Scientist: A tryptophan on one of the target's helices, with another about a turn away, gives this site a distinctly aromatic patch. The target is a bacterial DUF3574 domain-containing protein, and the binder is a nanobody, numbered sequentially along its chain.

The target sequence: MATRPNAIKATLFFPLFDNDGNPFDQETWRWWQREMKRLDVDFSELGLAGGAWRGQKDRCRWIMTVIREEKLTEIREFLREARTRFGQTVMYLDYHPVFLDLVK

The starting nanobody: QVQLQESGGGLVQPGGSLRLSCAASGDISSIFAVGWYRQSPGKQRELVATIYGEDLAFHVYSVKGRFTISRENAKNAWYLQMNSLKPEDTGVYYCHADFYTGLESWGQGTQVTVSS

Backbone model:
């Protein structure tokens, strides 16, 4: 029984299109898949998220994961490399502590 | 354009096993991920498992350890191995493809019935 937060719920977004409106190539997404496997975290893709960023509408893959706190360092490192591969100025990460209870 | 065809459904007793197959036709190089969804009568379609590329798999908690999503080495078939089946696994199972562009495709569904 958790009386204190024991996990982190994190949200990540990955764009479908570059700044010129072109889809990223398959090698970019194959790199993404290899890195997600290396992170070894359970995640859900919650669908596509729309938004406005710098006055332009974006479509992004919306990833949610629940992890132990020590995984945040690995996720930040992954996102730093992703920033370069997706040609972005920044990569989105938000997170908060949660009480995780796997009820049988 | 990609078309998906499920097969392998049927009637099975609790504790039994089934293997669902999803065959894709068309340009499968455009597929980012393949998943299995299920729909019980009166309920919304729910995710069961997803595979990204060859071997990055996710399974929802209720099937973890019992179901395994996989991809055939020939690159145009995906499977859902379902072991230790329970009556609550009953439903229509749909193959789903997610594309690099954000488009998607669905199969027609295959019925799985788990009953004594």
């Amino acid at each position: 029984m958790a009386t204190r937060p024991n996990a982190i719920k994190a949200t990540l977004f990955f764009p479908l299109f570059d700044n010129d409106g072109n889809p990223f190539d398959q090698e970019t997404w194959r790199w993404w898949q290899r890195e997600m496997k290396r992170l070894d975290v359970d995640f859900s893709e919650l669908g596509l998220a729309g938004g406005a960023w710098r006055g332009q509408k974006d479509r992004c893959r919306w990833i949610m994961t629940v992890i132990r706190e020590e995984k945040l360092t690995e996720i930040r490192e992954f996102l730093r490399e992703a920033r370069t591969r997706f040609g972005q100025t920044v990569m989105y990460l938000d997170y908060h502590p949660v009480f995780l209870d796997l009820v049988k | 354009q990609v078309q998906l065809q499920e097969s392998g459904g049927g009637l099975v007793q609790p504790g039994g096993s089934l293997r669902l197959s999803c065959a894709a036709s068309g340009d499968i190089s455009s597929i980012f991920a393949v998943g299995w969804y299920r729909q019980s009568p009166g309920k919304q379609r729910e995710l069961v498992a997803t595979i990204y590329g060859e071997d990055l798999a996710f399974h929802v908690y209720s099937v973890k350890g019992r179901f395994t999503i996989s991809r055939e080495n020939a690159k145009n078939a995906w499977y859902l191995q379902m072991n230790s089946l329970k009556p609550e696994d009953t439903g229509v199972y749909y193959c789903h493809a997610d594309f690099y562009t954000g488009l998607e495709s669905w199969g027609q569904g295959t019925q799985v019935t788990v009953s004594s």

Where does the nanobody sit?

Colleague: Every structure and binding effect here is a computed prediction, not a measurement. Phe32 in CDR1 and Tyr100 in CDR3 both rest on the target's Trp29. CDR2 lies across the target's Trp32, Gln33, Met36, Lys37 and Phe43, and hydrogen-bonds to Glu45 on a strand. Salt bridges reach the target's Lys37, Asp42 and Arg61.

Scientist: What does leucine in place of Phe58, in CDR2, do?

Colleague: Computed binding goes up. The phenylalanine lies against the target's Phe43, while leucine touches both Phe43 and Glu45. The nanobody shifts, bringing its Leu47 onto Glu45 and Gly47 and letting its Thr50 hydrogen-bond to Glu45. Its Tyr52 and Leu56 leave Phe43, and Phe32 loses a backbone hydrogen bond to Gln33. The smaller side chain probably permits closer seating against the strand. This becomes the best design so far.

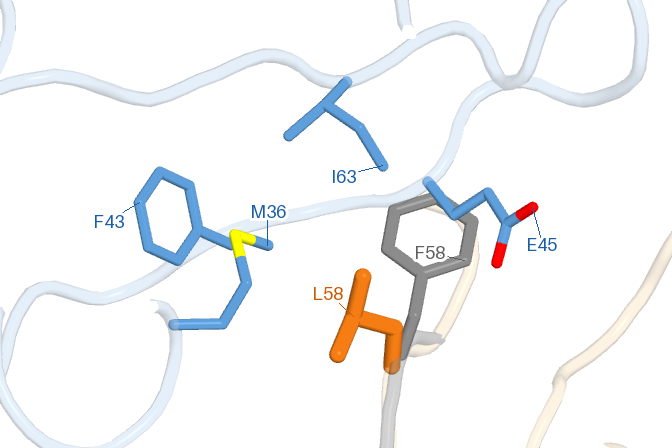
Leucine in place of Phe58 near the target's Phe43 and Glu45, with the old binder laid onto the new pose, the old side chain gray, the new one orange and target residues blue. Each close-up shows one of several predicted models, with close polar atoms joined by dashes; some don't hold up in repeat predictions, and the text doesn't count them.

Scientist: And valine in place of that Leu58?

Colleague: Computed binding goes down sharply. Valine still meets Phe43 but no longer Glu45, and the nanobody's Lys64 loses its hold on the target's Ser44 and the Phe43 backbone. Valine seems too short to span this spot, so leucine stays.

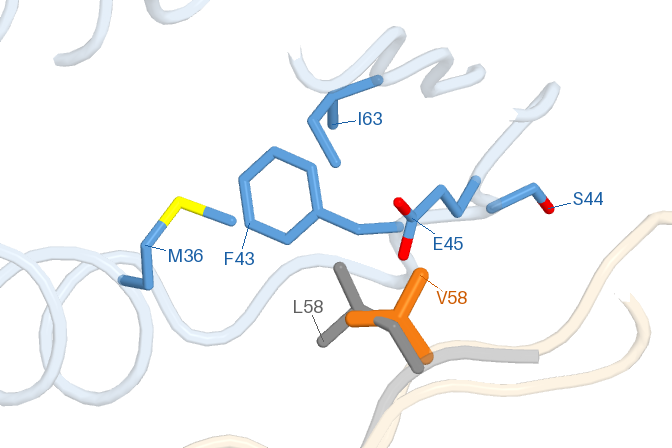
Valine in place of Leu58, with the target's Phe43, Ser44 and Glu45.

Scientist: In CDR3, what about phenylalanine in place of Gly102?

Colleague: That sends computed binding down. Glycine only grazes the target's Phe17 and Pro23, whereas the ring settles against both. The added contact doesn't explain the loss, though the loop may need glycine's flexibility. Gly102 remains.

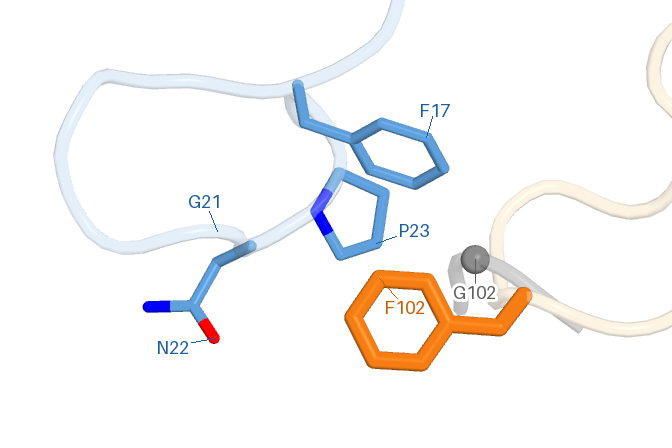
Phenylalanine in place of Gly102, beside the target's Phe17 and Pro23.

Scientist: How does isoleucine in place of Leu56, in CDR2, fare?

Colleague: Computed binding goes down a long way. Leucine nestles among the target's Trp32, Gln33, Met36 and Lys37, but with isoleucine the complex has no reliable placement. Both are equally large and oily, so branching next to the backbone is the likely problem. Leu56 is kept.

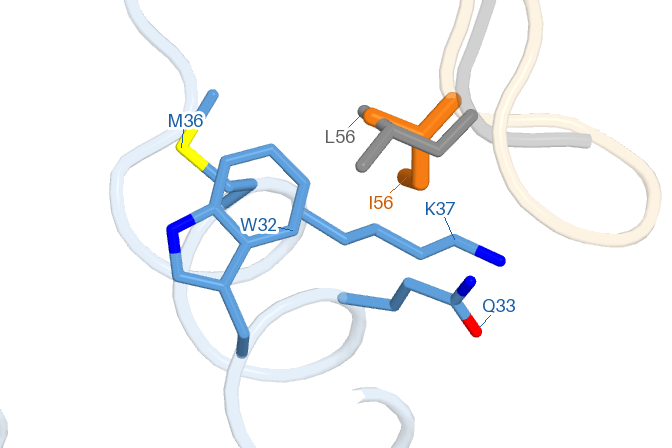
Isoleucine in place of Leu56, with the target's Trp32, Gln33, Met36 and Lys37.

Scientist: Suppose the candidate has isoleucine in place of Tyr52, in the same loop.

Colleague: Then computed binding goes down heavily. Tyrosine presses against the target's Trp32, Gln33 and Arg61 and hydrogen-bonds to Glu45 and Arg61. Isoleucine has neither a flat ring nor a polar tip, which may be why no trustworthy arrangement emerges. Tyrosine stays.

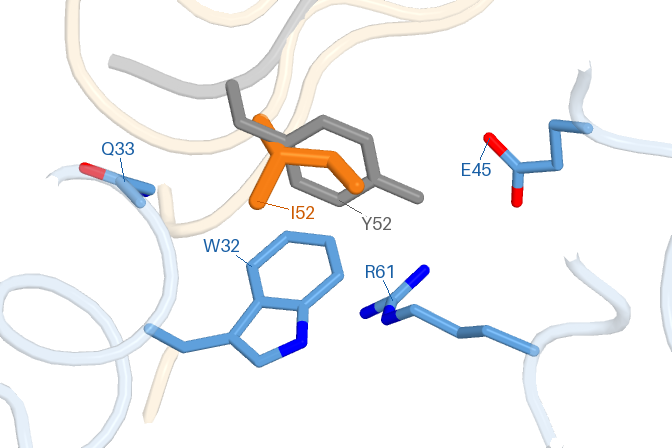
Isoleucine in place of Tyr52, laid onto the earlier design's pose, with the target's Trp32, Glu45 and Arg61.

Scientist: And lysine in place of Tyr52?

Colleague: Computed binding again goes far down, so the mutation is dropped. Lysine could in principle pair with Glu45, but it would also bring positive charge close to Arg61 and give up the ring against Trp32. The prediction settles on no clear complex.

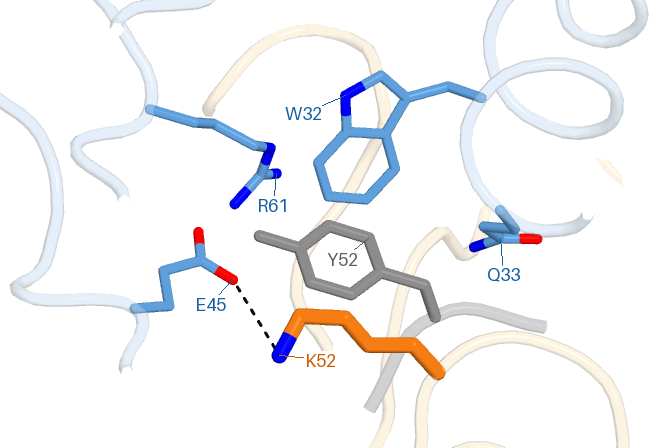
Lysine in place of Tyr52, with the target's Trp32, Glu45 and Arg61.

Scientist: What comes of arginine in place of Tyr100 together with arginine in place of Glu104, both in CDR3?

Colleague: Computed binding goes down steeply. Tyr100 covers the target's Gln26 and Trp29, while its replacement keeps only Gln26. Glu104 just brushes the target's Arg59, and arginine there puts like charges close together. Either could hurt, and this candidate can't separate them. Neither is carried forward.

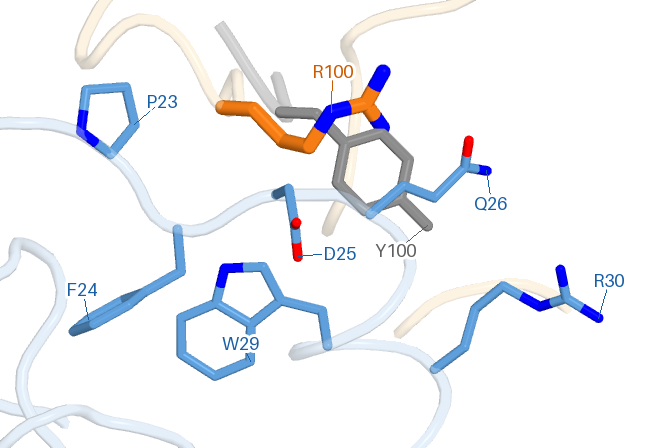
Arginine in place of Tyr100, near the target's Gln26 and Trp29.

Scientist: Take asparagine in place of Tyr100, with leucine in place of Gly102.

Colleague: With that pair, computed binding goes down by a wide margin. Asparagine touches Trp29 and hydrogen-bonds to Arg61 but loses Gln26, and leucine leans on Phe17. The nanobody's His59 gains a backbone hydrogen bond to Ser44, while its Leu47 leaves the target's Gly47. Losing the ring, the glycine or both may outweigh the new bonds. Both mutations are set aside.

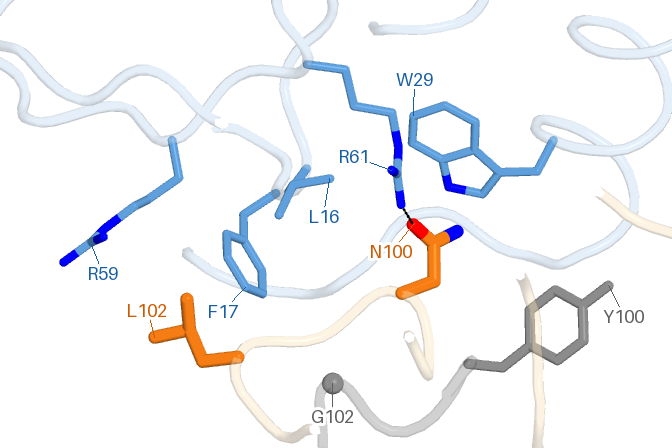
Asparagine in place of Tyr100 and leucine in place of Gly102, with the old binder laid onto the new pose, near the target's Phe17, Trp29 and Arg61.

Scientist: What about tryptophan in place of Asp98, also in CDR3?

Colleague: Computed binding goes up, making this the best design so far. Aspartate forms a salt bridge with the target's Arg61, and tryptophan trades it for light contact with Leu16 and Arg61. The nanobody's Tyr52 exchanges packing on Gln33 for Glu45, and its Asp55 gains a hydrogen bond to Gln33. Perhaps the salt bridge scarcely repays the cost of taking a charge out of water, but the contacts alone don't settle it.

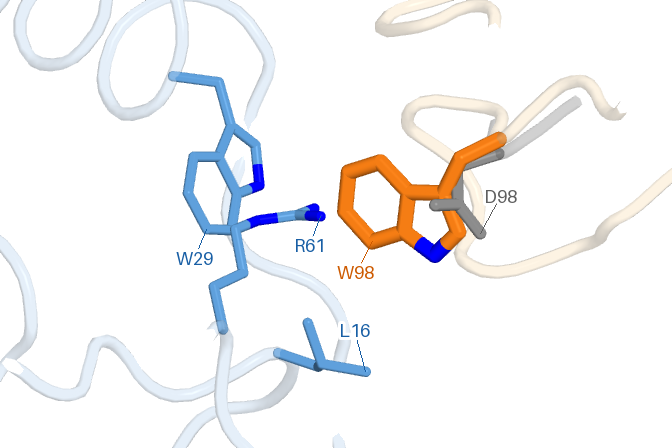
Tryptophan in place of Asp98, with the target's Leu16, Trp29 and Arg61.

Scientist: In CDR2, how about threonine in place of Tyr52 plus asparagine in place of Asp55?

Colleague: Computed binding goes down greatly, and neither is kept. Tyr52 lies against Trp32, Glu45 and Arg61 and hydrogen-bonds to Glu45, while Asp55 bonds to Gln33 and rests on Lys37. The candidate has no dependable docking. Removing tyrosine could be enough, given the earlier results, but the asparagine's share is unknown.

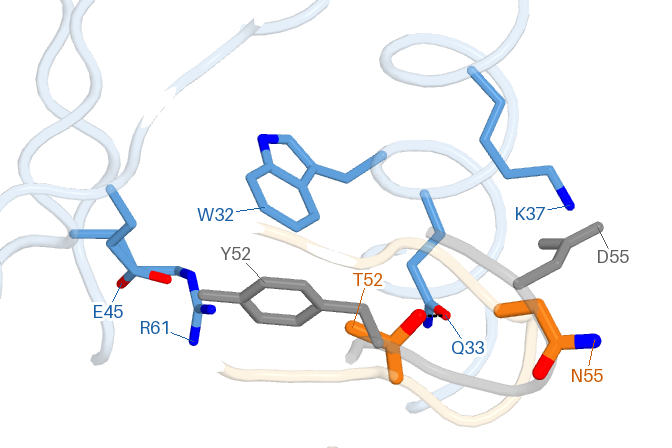
Threonine in place of Tyr52 and asparagine in place of Asp55, with the target's Trp32, Gln33, Lys37 and Glu45.

Scientist: And asparagine in place of Thr50, in that loop?

Colleague: Here computed binding goes up. Threonine already hydrogen-bonds to the target's Glu45; asparagine keeps such a bond and also fits against the glutamate. Its longer reach apparently closes a gap while still offering the carboxylate a donor. It joins Leu58 and Trp98 in the best design so far.

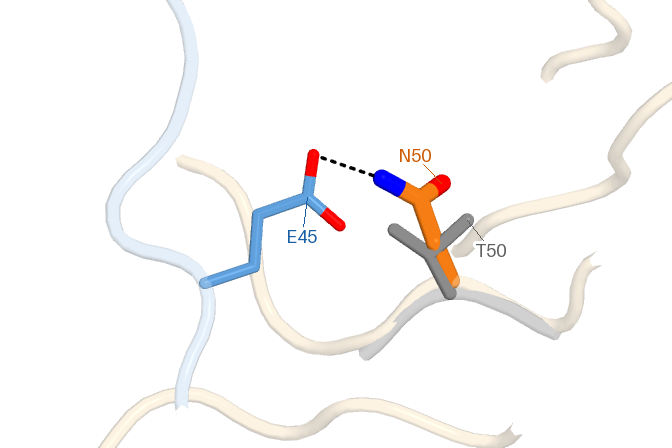
Asparagine in place of Thr50, beside the target's Glu45.

Scientist: What happens with tyrosine in place of Leu58?

Colleague: Computed binding goes down drastically. Leucine fits against Phe43 and Glu45, whereas tyrosine leaves the nanobody's position uncertain. Since leucine also outdoes phenylalanine and valine, I infer that rings are too bulky here and valine too short. Leucine stays.

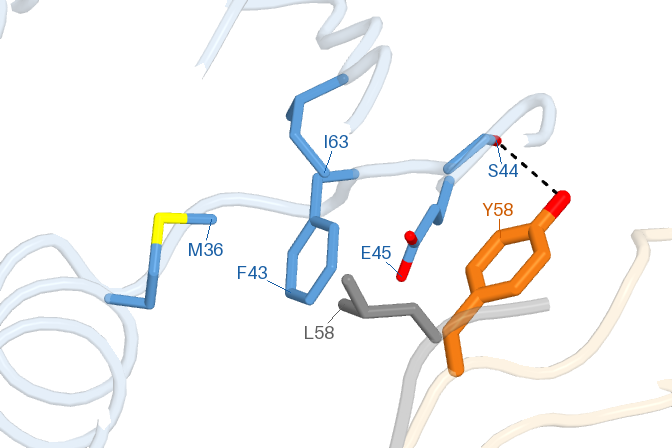
Tyrosine in place of Leu58, with the target's Phe43, Ser44 and Glu45.

Scientist: On this updated design, what does lysine in place of Tyr52 do?

Colleague: As before, computed binding goes far down. No credible complex replaces the one in which tyrosine meets Trp32, Glu45 and Arg61. The mutations at 50 and 98 evidently don't compensate, and tyrosine is retained.

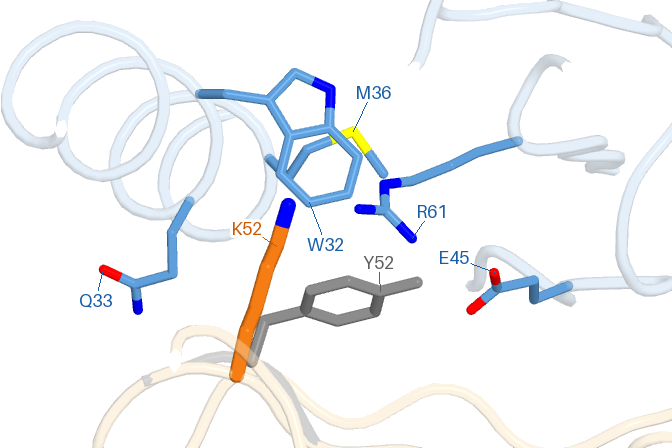
Lysine in place of Tyr52, laid onto the earlier design's pose, with the target's Trp32, Glu45 and Arg61.

Scientist: And histidine in place of Tyr52?

Colleague: Computed binding goes down a great deal. Histidine does preserve contact with Trp32 and Arg61 and a hydrogen bond to Glu45, and it touches Gln33. The nanobody's Phe32 gains Arg61, Trp98 gains Leu48, and Asp55 forms a salt bridge with Lys37. However, its His59 loses a backbone-to-backbone hydrogen bond with Glu45. The shorter ring may compromise the fit along the strand, though the contacts hardly explain so large a loss. Tyr52 remains.

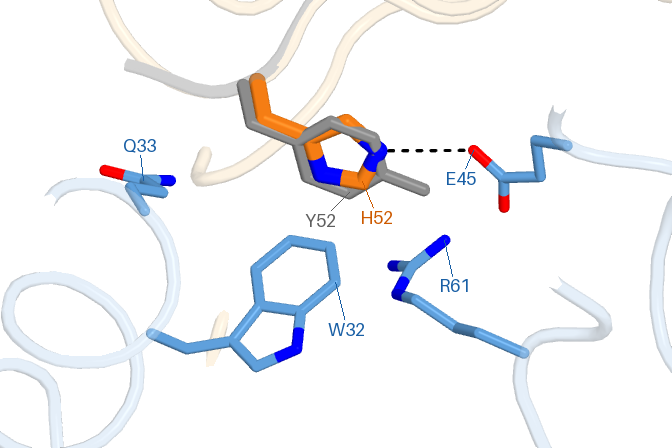
Histidine in place of Tyr52, with the target's Trp32, Gln33, Glu45 and Arg61.

Scientist: What about leucine in place of Phe32 in CDR1, along with serine in place of Thr101 in CDR3?

Colleague: Together they make computed binding go up, and both enter the best design so far. Phenylalanine contacts the target's Trp29 and Trp32, leucine only Trp29. Serine skims Pro23 just as threonine does. Meanwhile the framework's Tyr61 comes to rest on the target's Leu46. Less bulk might let the nanobody settle better, but neither mutation can be credited alone.

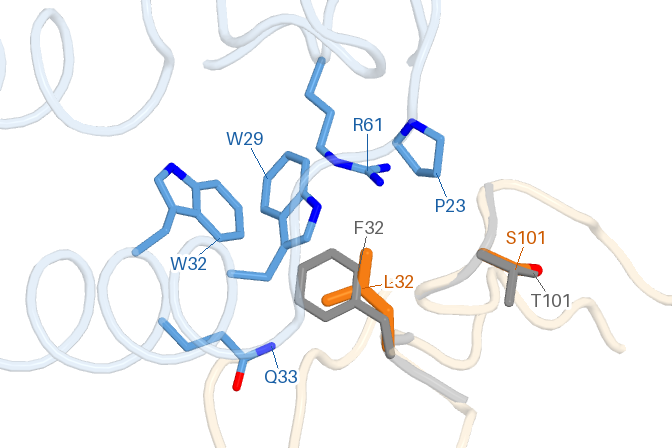
Leucine in place of Phe32 and serine in place of Thr101, with the target's Pro23, Trp29 and Trp32.

Scientist: From there, how does aspartate in place of Tyr52 fare?

Colleague: Computed binding goes down severely, so tyrosine stays. It now fits among Trp32, Gln33, Glu45 and Arg61, hydrogen-bonding to the last two. Aspartate gives no reliable complex, plausibly because it is short and brings negative charge toward Glu45.

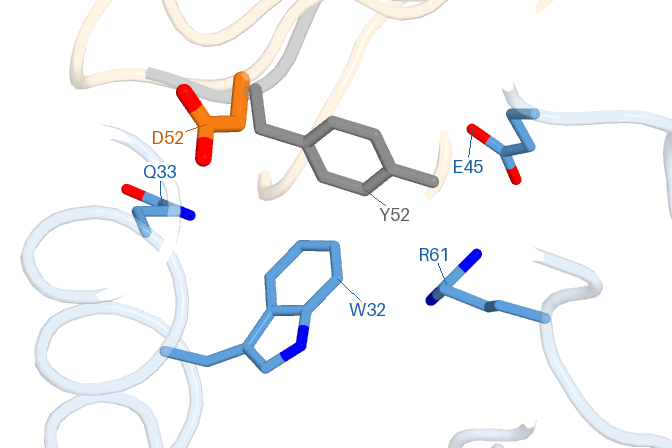
Aspartate in place of Tyr52, laid onto the earlier design's pose, with the target's Trp32, Glu45 and Arg61.

Scientist: And arginine in place of Tyr52?

Colleague: Down goes computed binding, by a lot, and the mutation is discarded. Arginine has length and a flat end, yet the docking becomes uncertain. With Glu45 and Arg61 both nearby, a side chain of either charge probably meets a repelling neighbor.

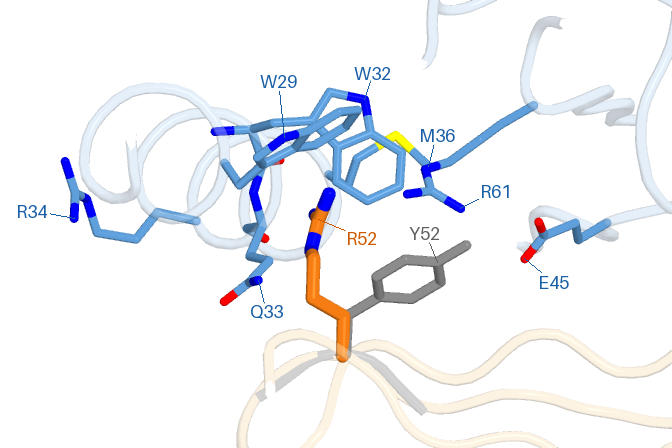
Arginine in place of Tyr52, laid onto the earlier design's pose, with the target's Trp32, Glu45 and Arg61.

Scientist: What about asparagine in place of Tyr52?

Colleague: Computed binding goes down substantially, with no convincing placement, and tyrosine is kept. Asparagine is neutral and can donate and accept hydrogen bonds, but presumably lacks the reach and broad face to serve Trp32, Glu45 and Arg61 at once.

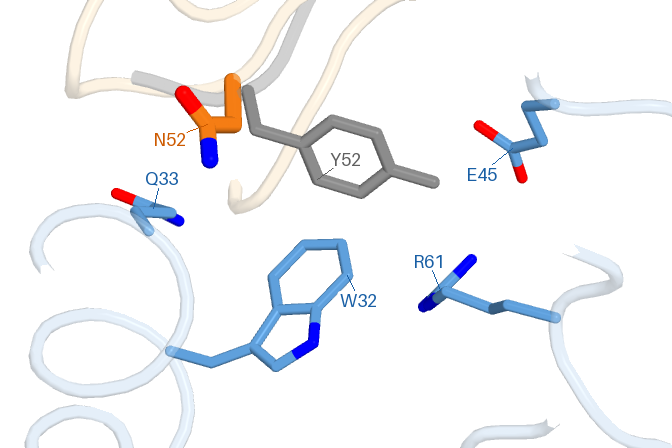
Asparagine in place of Tyr52, laid onto the earlier design's pose, with the target's Trp32, Glu45 and Arg61.

Scientist: Which design is best overall?

Colleague: The one carrying Leu32, Asn50, Leu58, Trp98 and Ser101. Its computed binding is far above the start's, and its interface is predicted with confidence.

Its sequence: QVQLQESGGGLVQPGGSLRLSCAASGDISSILAVGWYRQSPGKQRELVANIYGEDLALHVYSVKGRFTISRENAKNAWYLQMNSLKPEDTGVYYCHAWFYSGLESWGQGTQVTVSS

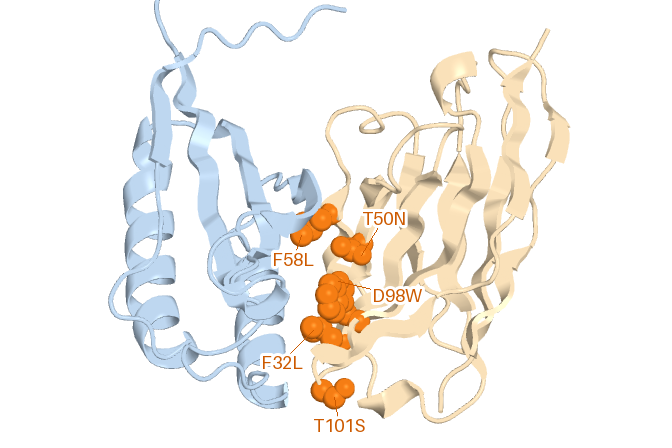
The whole final complex, with the target pale blue, the binder pale orange and side chains that differ from the start as orange spheres.

Scientist: So what does this target want from a binder?

Colleague: The predictions favor an interface built around the target's Glu45 and its two helical tryptophans. At binder position 52 they favor tyrosine, a ring against Trp32 with a neutral tip bonding to Glu45 and Arg61. Asparagine at 50 and the backbone of His59 also hydrogen-bond to Glu45. Leucine suits 56, against the helix, and 58, against Phe43 and Glu45. At 98, tryptophan near Leu16 is preferred to a salt-bridging aspartate.

Leu32 and Tyr100 cover the target's Trp29, though their positions change only in paired mutations. The framework's Leu47, Tyr61 and Lys64 extend the contact along the strand and to Asp42, but are not varied.

The predictions disfavor every replacement tried at 52, isoleucine at 56, valine or rings at 58, and phenylalanine at 102. They also suggest caution about losing the ring at 100 or placing positive charge beside the target's Arg59. Here they favor side chains of the fitting length and shape over simply adding contacts.